Scientist: The surface this minibinder covers on dihydrofolate reductase spans a helix, several strands and neighbouring loops.

The target sequence is: MSVMQPVLSVIAAVSRNGVIGRDGDMPWRLSSDLKRFKALTMGAPIIMGRKTFESIGKPLPGRLNIVVTRNYDWAADGAMRVGSLDAALELATAHLESAEPDPDDPDAELPDEVFVIGGGEIYAQAMGMADTLYITEVLAEIEGDTHFPEIDPAVWEEVETEDVPAGEKDSHPTRFVVHERRTESN

The 90-residue starting binder is: MRLTRREVWEEAARRAVRHGGRPHALNKFRRELRRRGDEEAARVVFEVLRLYFPLLFERYLGEDGDDEEFLRRQREVAEEIRRRYEEEYR

The predicted pose of the binder on its target:
């Protein structure tokens, strides 16, 4: 029936020195990370700022694209505009709650996760609320003008890691890290 | 109650097949195991999820919007996970 409380997740690629963007774009190419991004987010609502949506250039298929902007006149086919992150979360939650089980398989697991995919202002707002961070550490120091918020190890525990050598279509090796918010009993 | 590595692979393969290879089923299983305190089992589910990514998406990143092909490939990945379980533990 309803998803009682969806999992709020942040997914980002971040350089060694914290950069997530340069001149409104990303200064790296990580083909293997894009494959992982699609796998993790497919079927889930995705929340982003306007600049991130415009950088991608089109709505991402199979996912509810929610764009946060205070520009009430902004619109794009395949995207839902909202005025704030809180409004985005409400829309994403309602979308997940409206999902109906397949009548031929009523016990099938339904998606329960919402992803924040950037940019820097939206990431900063989300850090206090998120349950999980999916971080691709780009193993290079990169010049850039947009940075990811601090990941405080007192708040976040690294629960999974994977070193990823650079593939043929990757500009850099990476380290994929899943962080979960620590409970007070930790 | 902690699950063995074999039990995790068996359940992960079962969930992958049942849900047409959709990744959320394994990710929910991983989170369930963590909530129960079985962090080692959750790590094993992550190993299964990790193998799943390269098998699923090599073809689709360049052809975004072909949802039917994507869903078909997900089912093929689920079968590959089951095949690896059987090779390892049969």
């Amino acid at each position: 029936m309803s998803v009682m409380q969806p999992v709020l997740s942040v997914i980002a690629a971040v350089s060694r020195n914290g950069v997530i963007g340069r001149d409104g774009d990303m200064p790296w190419r990580l083909s293997s990370d894009l494959k992982r991004f699609k796998a993790l987010t497919m079927g889930a609502p995705i929340i982003m700022g306007r600049k991130t949506f415009e950088s991608i250039g089109k709505p991402l298929p199979g996912r509810l694209n929610i764009v946060v902007t205070r520009n009430y006149d902004w619109a794009a086919d395949g995207a839902m505009r909202v005025g704030s992150l809180d409004a985005a979360l409400e829309l994403a939650t309602a979308h997940l709650e409206s999902a109906e089980p397949d009548p031929d398989d009523p016990d099938a697991e339904l998606p329960d996760e919402v992803f924040v995919i950037g940019g820097g202002e939206i990431y900063a707002q989300a850090m206090g609320m998120a349950d999980t961070l999916y971080i691709t550490e780009v193993l290079a120091e990169i010049e850039g003008d947009t940075h990811f918020p601090e990941i405080d190890p007192a708040v976040w525990e690294e629960v999974e890691t994977e070193d990823v050598p650079a593939g043929e279509k990757d500009s850099h090796p990476t380290r994929f890290v899943v962080h979960e918010r620590r409970t007070e009993s930790n | 109650m902690r699950l063995t590595r074999r039990e995790v692979w068996e359940e992960a393969a079962r969930r992958a097949v049942r849900h047409g290879g959709r990744p959320h089923a394994l990710n929910k299983f991983r989170r369930e195991l963590r909530r129960r305190g079985d962090e080692e089992a959750a790590r094993v589910v992550f190993e299964v999820l990790r193998l799943y990514f390269p098998l699923l998406f090599e073809r689709y990143l360049g052809e975004d919007g072909d949802d039917e092909e994507f869903l078909r490939r997900q089912r093929e990945v689920a079968e590959e996970i089951r095949r690896r379980y059987e090779e390892e533990y049969r």

What happens to binding when the binder carries H19N?

Colleague: It probably improves. All structures and outcomes here are computed, not measured. The starting design has no reliable pose, whereas N19, in helix 1, rests against target A108 and E109 and hydrogen-bonds to the E109 backbone. Its small amide seems to suit that loop. This variant becomes the incumbent, our best design so far.

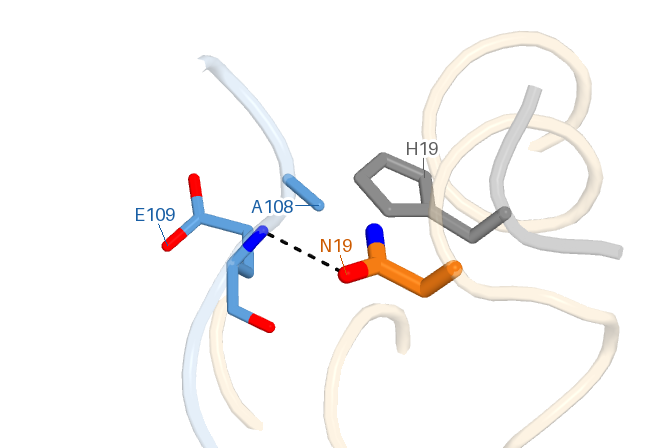
H19N beside target A108 and E109, with the old side chain gray, the new orange and target residues blue. The close-ups each come from a single predicted structure, whose polar contacts are dashed; the text counts only contacts that most of the models share.

Scientist: If R31P/D66N were made, would binding suffer?

Colleague: Yes, predicted binding suffers badly, and no dependable pose remains. Binder R31, in helix 2, touches target V7 and forms salt bridges with D112 and E113, while binder loop residue D66 has no steady partner. Proline removes the charge and may distort the helix, though neither swap is isolated.

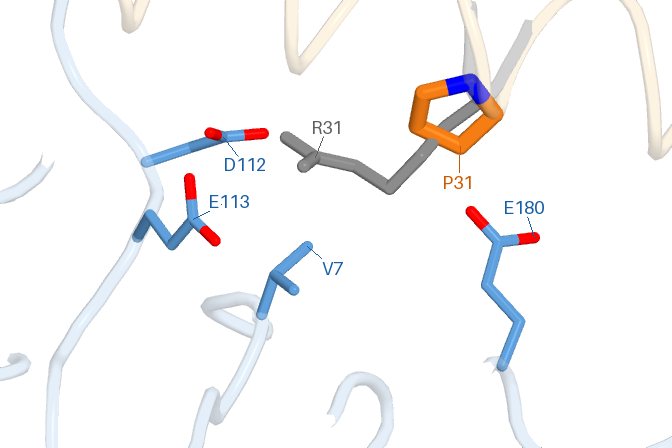
R31P overlaid on the incumbent's pose, near target V7, D112, E113 and E180.

Scientist: How would you categorise A25I/F53M?

Colleague: As likely affinity-reducing, with the pose uncertain. Binder A25, in helix 2, lies against target E109, and binder F53, in helix 3, against target R36, A39 and L40. Isoleucine might crowd the first site, or methionine fit the second less well.

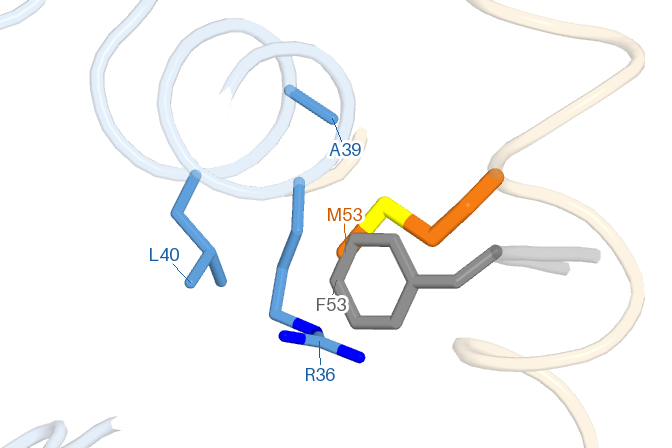
F53M beside target R36, A39 and L40.

Scientist: Does N27H improve complementarity?

Colleague: No, modelled binding worsens greatly, leaving no clear pose. Binder N27, in helix 2, only grazes target L40, E113 and Y134, so its contacts don't explain the loss. Perhaps a ring needs too much room.

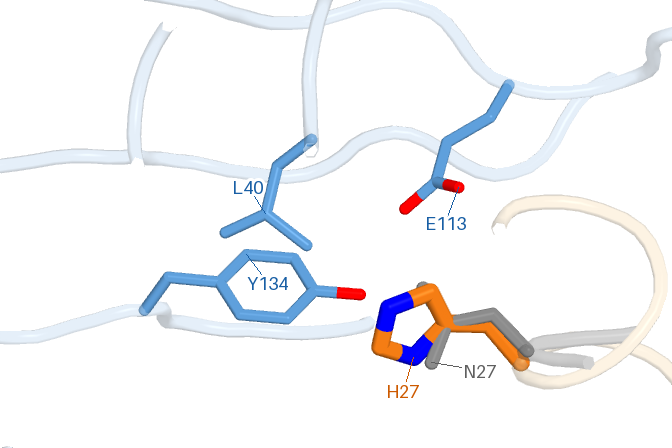
N27H beside target L40, E113 and Y134.

Scientist: Does K28Y/D67W disrupt association?

Colleague: Yes, severely in the prediction, which finds no trustworthy pose. Binder K28, in helix 2, pairs with target E109, touches D112 and hydrogen-bonds to the L110 backbone. Tyrosine cannot supply that charge. Binder D67, in helix 4, merely brushes target K38, but tryptophan could also contribute.

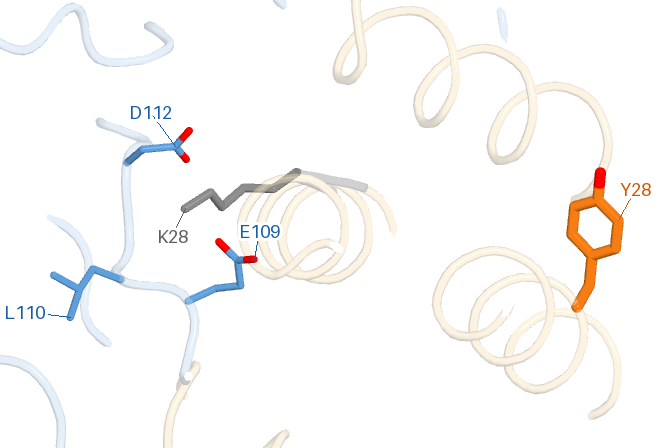
K28Y overlaid on the incumbent's pose, near target E109, L110 and D112.

Scientist: Is R31K/F46H an upgrade?

Colleague: No, a large predicted downgrade, without a settled pose. Lysine stays positive but may bridge target D112 and E113 less well than arginine's broad tip. Binder F46, in helix 3, covers target E160, F176 and V178, where histidine may be too polar. Either could be responsible.

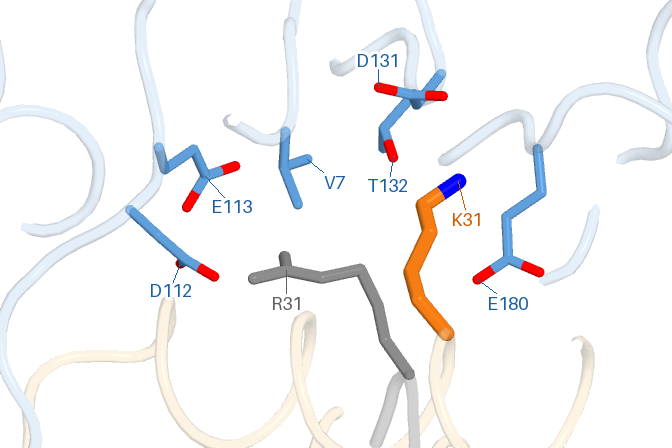
R31K near target V7, D112, E113 and E180.

Scientist: What happens with R31E alone?

Colleague: Binding probably deteriorates sharply, and the pose becomes unreliable. A negative side chain replaces the partner of target D112 and E113, presumably turning attraction into repulsion. This swap shows that position 31 matters by itself.

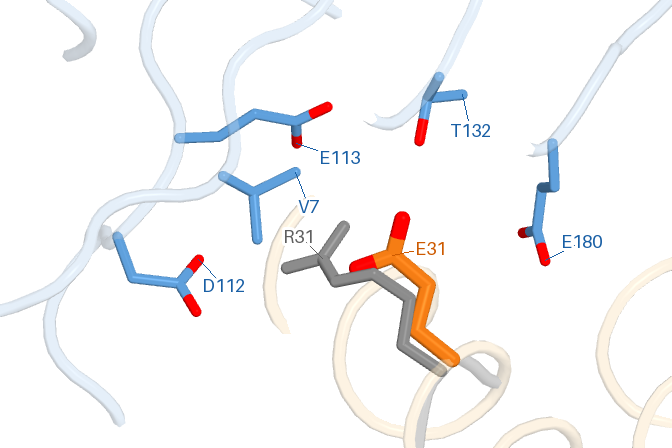
R31E overlaid on the incumbent's pose, near target V7, D112, E113 and E180.

Scientist: Would binding suffer with N19H/R31P?

Colleague: Yes, it is expected to suffer greatly, with no convincing pose. The variant gives up both the amide that bonds to target E109 and the arginine that bridges D112 and E113, so both swaps plausibly hurt.

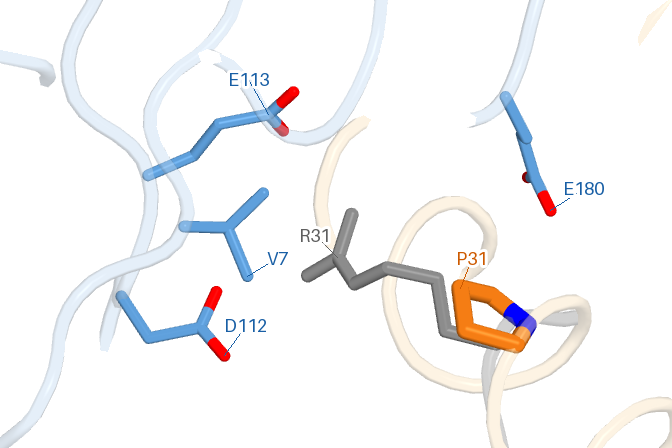
R31P superimposed on the incumbent's pose, beside target V7, D112, E113 and E180.

Scientist: Which category fits F53Y/F57N?

Colleague: Strongly affinity-enhancing, by prediction. In helix 3, Y53 keeps the contacts with target R36 and L40 but drops A39. Binder F57 lay against target S32, K35 and R36; N57 keeps S32 and K35, hydrogen-bonding to K35 through both side chain and backbone. The backbone of binder Y60 now bonds to that lysine too. An amide plausibly suits this polar patch better than a ring, though the swaps aren't separated. Both enter the incumbent.

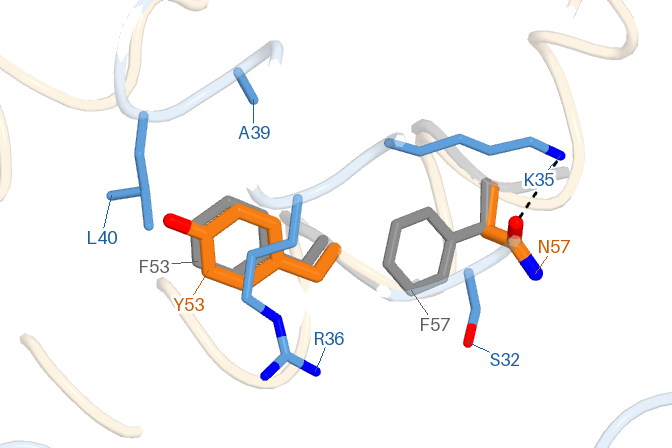
F53Y/F57N beside target S32, K35, R36, A39 and L40.

Scientist: Does F46L/N57R make the surfaces fit better?

Colleague: No, computed binding is far worse. Binder L46 retains target V159 and E160 but loses V178. Binder R57 gives up the bonds to target K35, reaching E162 and V164 while sitting near the like-charged R36. Salt bridges from binder R34 to target E157 and binder R50 to target E160 also vanish. Poorer packing and repulsion may both contribute.

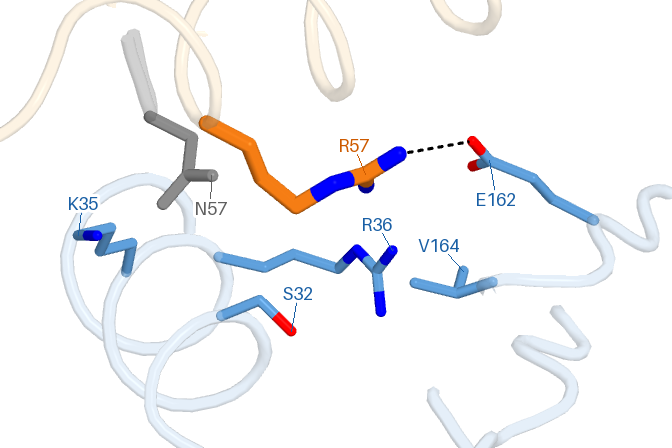
N57R among target S32, K35, R36, E162 and V164.

Scientist: Does R31E/Y60E disturb association?

Colleague: Yes, modelled association is heavily disrupted, and the pose is unresolved. Glutamate at 31 again confronts the target's acids. Binder Y60, in a loop, leans on target K35 and hydrogen-bonds to K38, but the effect of replacing it can't be separated out.

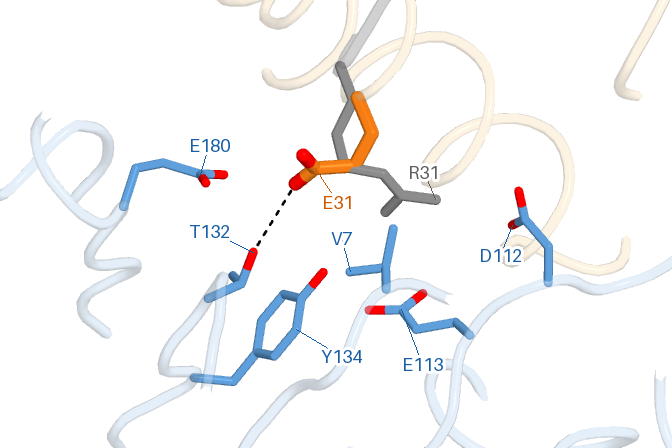
R31E near target V7, D112, E113, Y134 and E180.

Scientist: Is K28R/Y53F an upgrade?

Colleague: No, a predicted downgrade. Binder R28 keeps lysine's bonds and adds a salt bridge to target D112, while binder F53 still touches target R36 and L40. Elsewhere, packing shifts, with binder H24 and A25 slipping off target E109. The contacts at the swapped positions don't explain the decline.

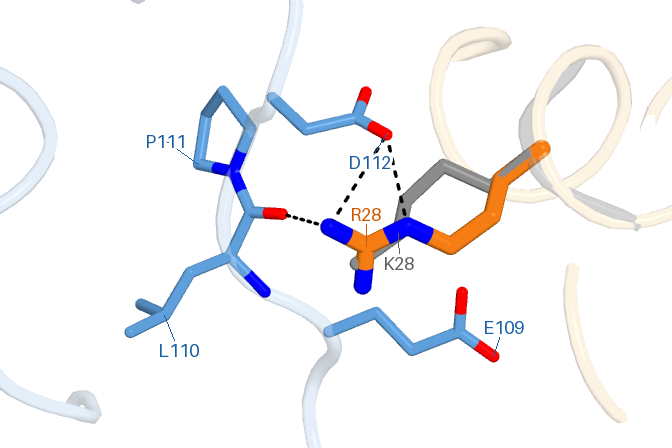
K28R beside target E109, L110, P111 and D112.

Scientist: What does E40D do to binding?

Colleague: It probably stays level. Neither acid makes lasting target contact from this helix 3 position, and the incumbent keeps E40.

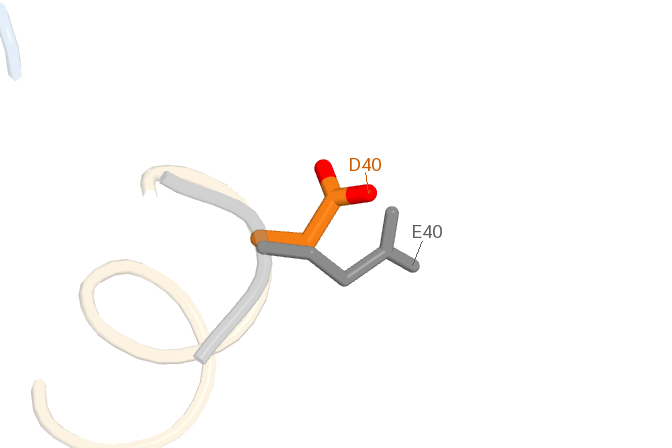
E40D, with no target residue close enough to draw.

Scientist: If K28R/R36A were made, would binding suffer?

Colleague: No, it is expected to hold steady. Binder R28 again adds the bridge to target D112, while binder A25 loses target E109. Binder position 36, in helix 2, has no stable contact either way. Arginine thus seems tolerated at 28, which points tentatively to Y53F in the earlier decline. Neither swap is kept.

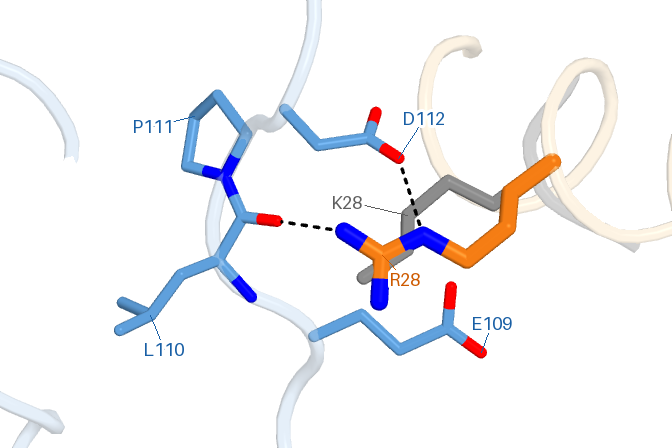
K28R near target E109, L110, P111 and D112.

Scientist: How would you categorise R30M?

Colleague: Affinity-reducing, as modelled. Binder R30, in helix 2, forms a salt bridge with target E180, whereas neutral methionine only skims E160. Binder R34 also shifts from target E157 to E160. The lost charge pairing is the likely cost.

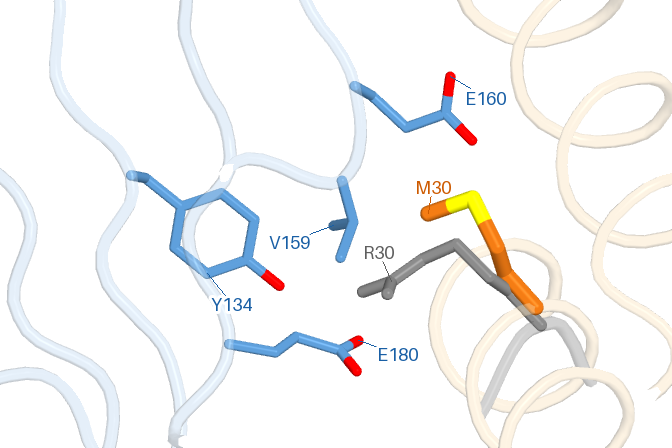
R30M beside target Y134, V159, E160 and E180.

Scientist: Does R31H/D66W improve complementarity?

Colleague: No, predicted binding worsens. Binder H31 still touches target V7 and E113 and hydrogen-bonds to D112, but arginine's salt bridges are gone. Binder W66 spreads over target K38, M42, P61 and R63, where aspartate hardly reached K38. That packing, and new salt bridges elsewhere, apparently cannot offset the losses.

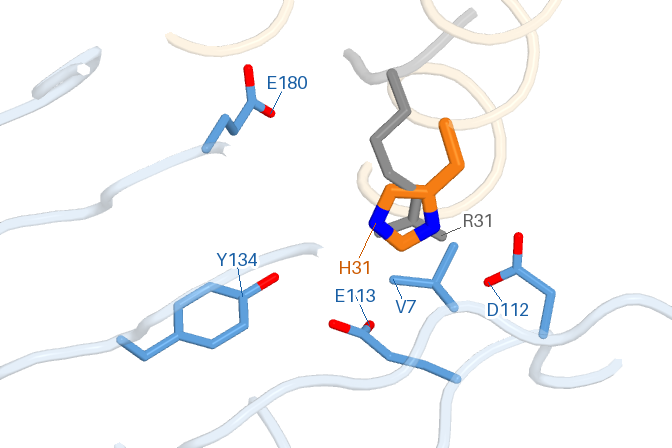
R31H beside target V7, D112, E113, Y134 and E180.

Scientist: Does V8A/P23T disrupt association?

Colleague: No, association is predicted to strengthen. Binder P23, in helix 2, simply rests on target A39, whereas threonine hydrogen-bonds to that residue's backbone, something proline has no donor for. Binder R22 gains a salt bridge to target D105, although binder Y53 loses target L40. Position 8, in helix 1, has no steady contact before or after, so T23 seems the likelier cause, but it isn't isolated. Both swaps join the incumbent.

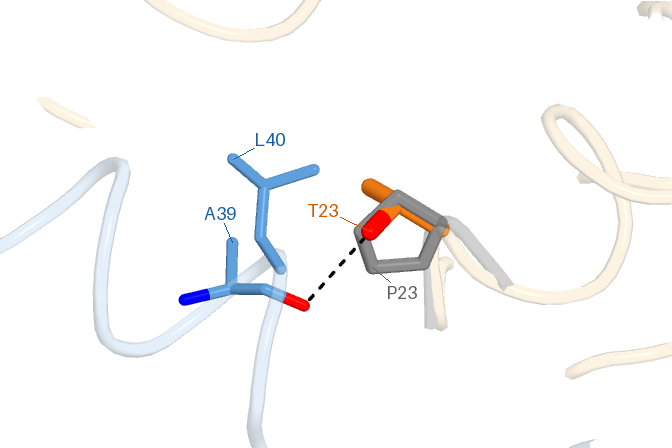
P23T beside target A39 and L40.

Scientist: Is R18K an upgrade?

Colleague: No, more of a sidegrade in the prediction. Either positive side chain lies against target D107 from helix 1. Binder K28 loses its hydrogen bond to the target's L110 backbone at no evident cost. The incumbent stays.

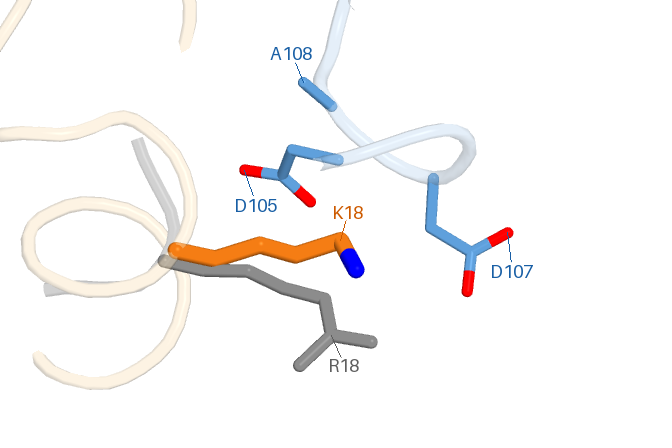
R18K beside target D105, D107 and A108.

Scientist: Which design is best overall?

Colleague: The one carrying V8A/H19N/P23T/F53Y/F57N, with a confidently modelled interface and far better predicted binding than the start.

Its sequence is: MRLTRREAWEEAARRAVRNGGRTHALNKFRRELRRRGDEEAARVVFEVLRLYYPLLNERYLGEDGDDEEFLRRQREVAEEIRRRYEEEYR

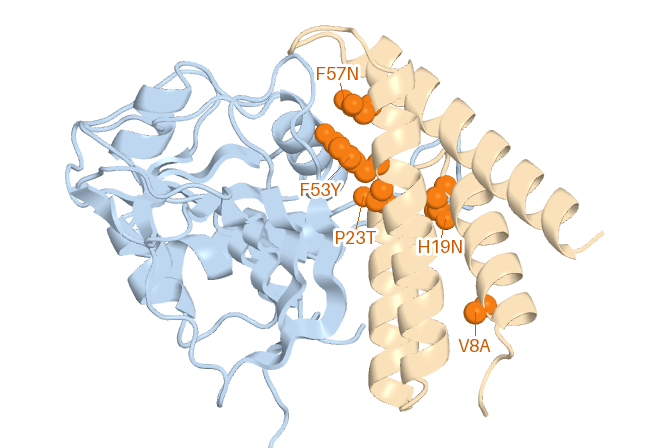
The final complex, with the target pale blue, the binder pale orange and side chains that differ from the start as orange spheres.

Scientist: So what does this target want from a binder?

Colleague: The predictions favor positive side chains facing its acids. Binder R31 pairs with target D112 and E113, binder R30 with target E180, and lysine or arginine at 28 with target E109. Binder R15, R22, R34 and R50 extend that pattern.

They also favor small polar residues where hydrogen bonds are available: asparagine at 19 for the target's E109 backbone and, judging from paired swaps, threonine at 23 for its A39 backbone and asparagine at 57 for its K35. The binder's aromatic F46, Y53, Y60 and F70 supply packing.

The clearest things to avoid are an acid at 31, methionine in place of arginine at 30, and histidine at 27. Paired swaps also caution against other replacements for R31, smaller residues at 46 and arginine at 57. Extra contacts alone don't ensure better predicted binding, especially when existing charge pairs are lost.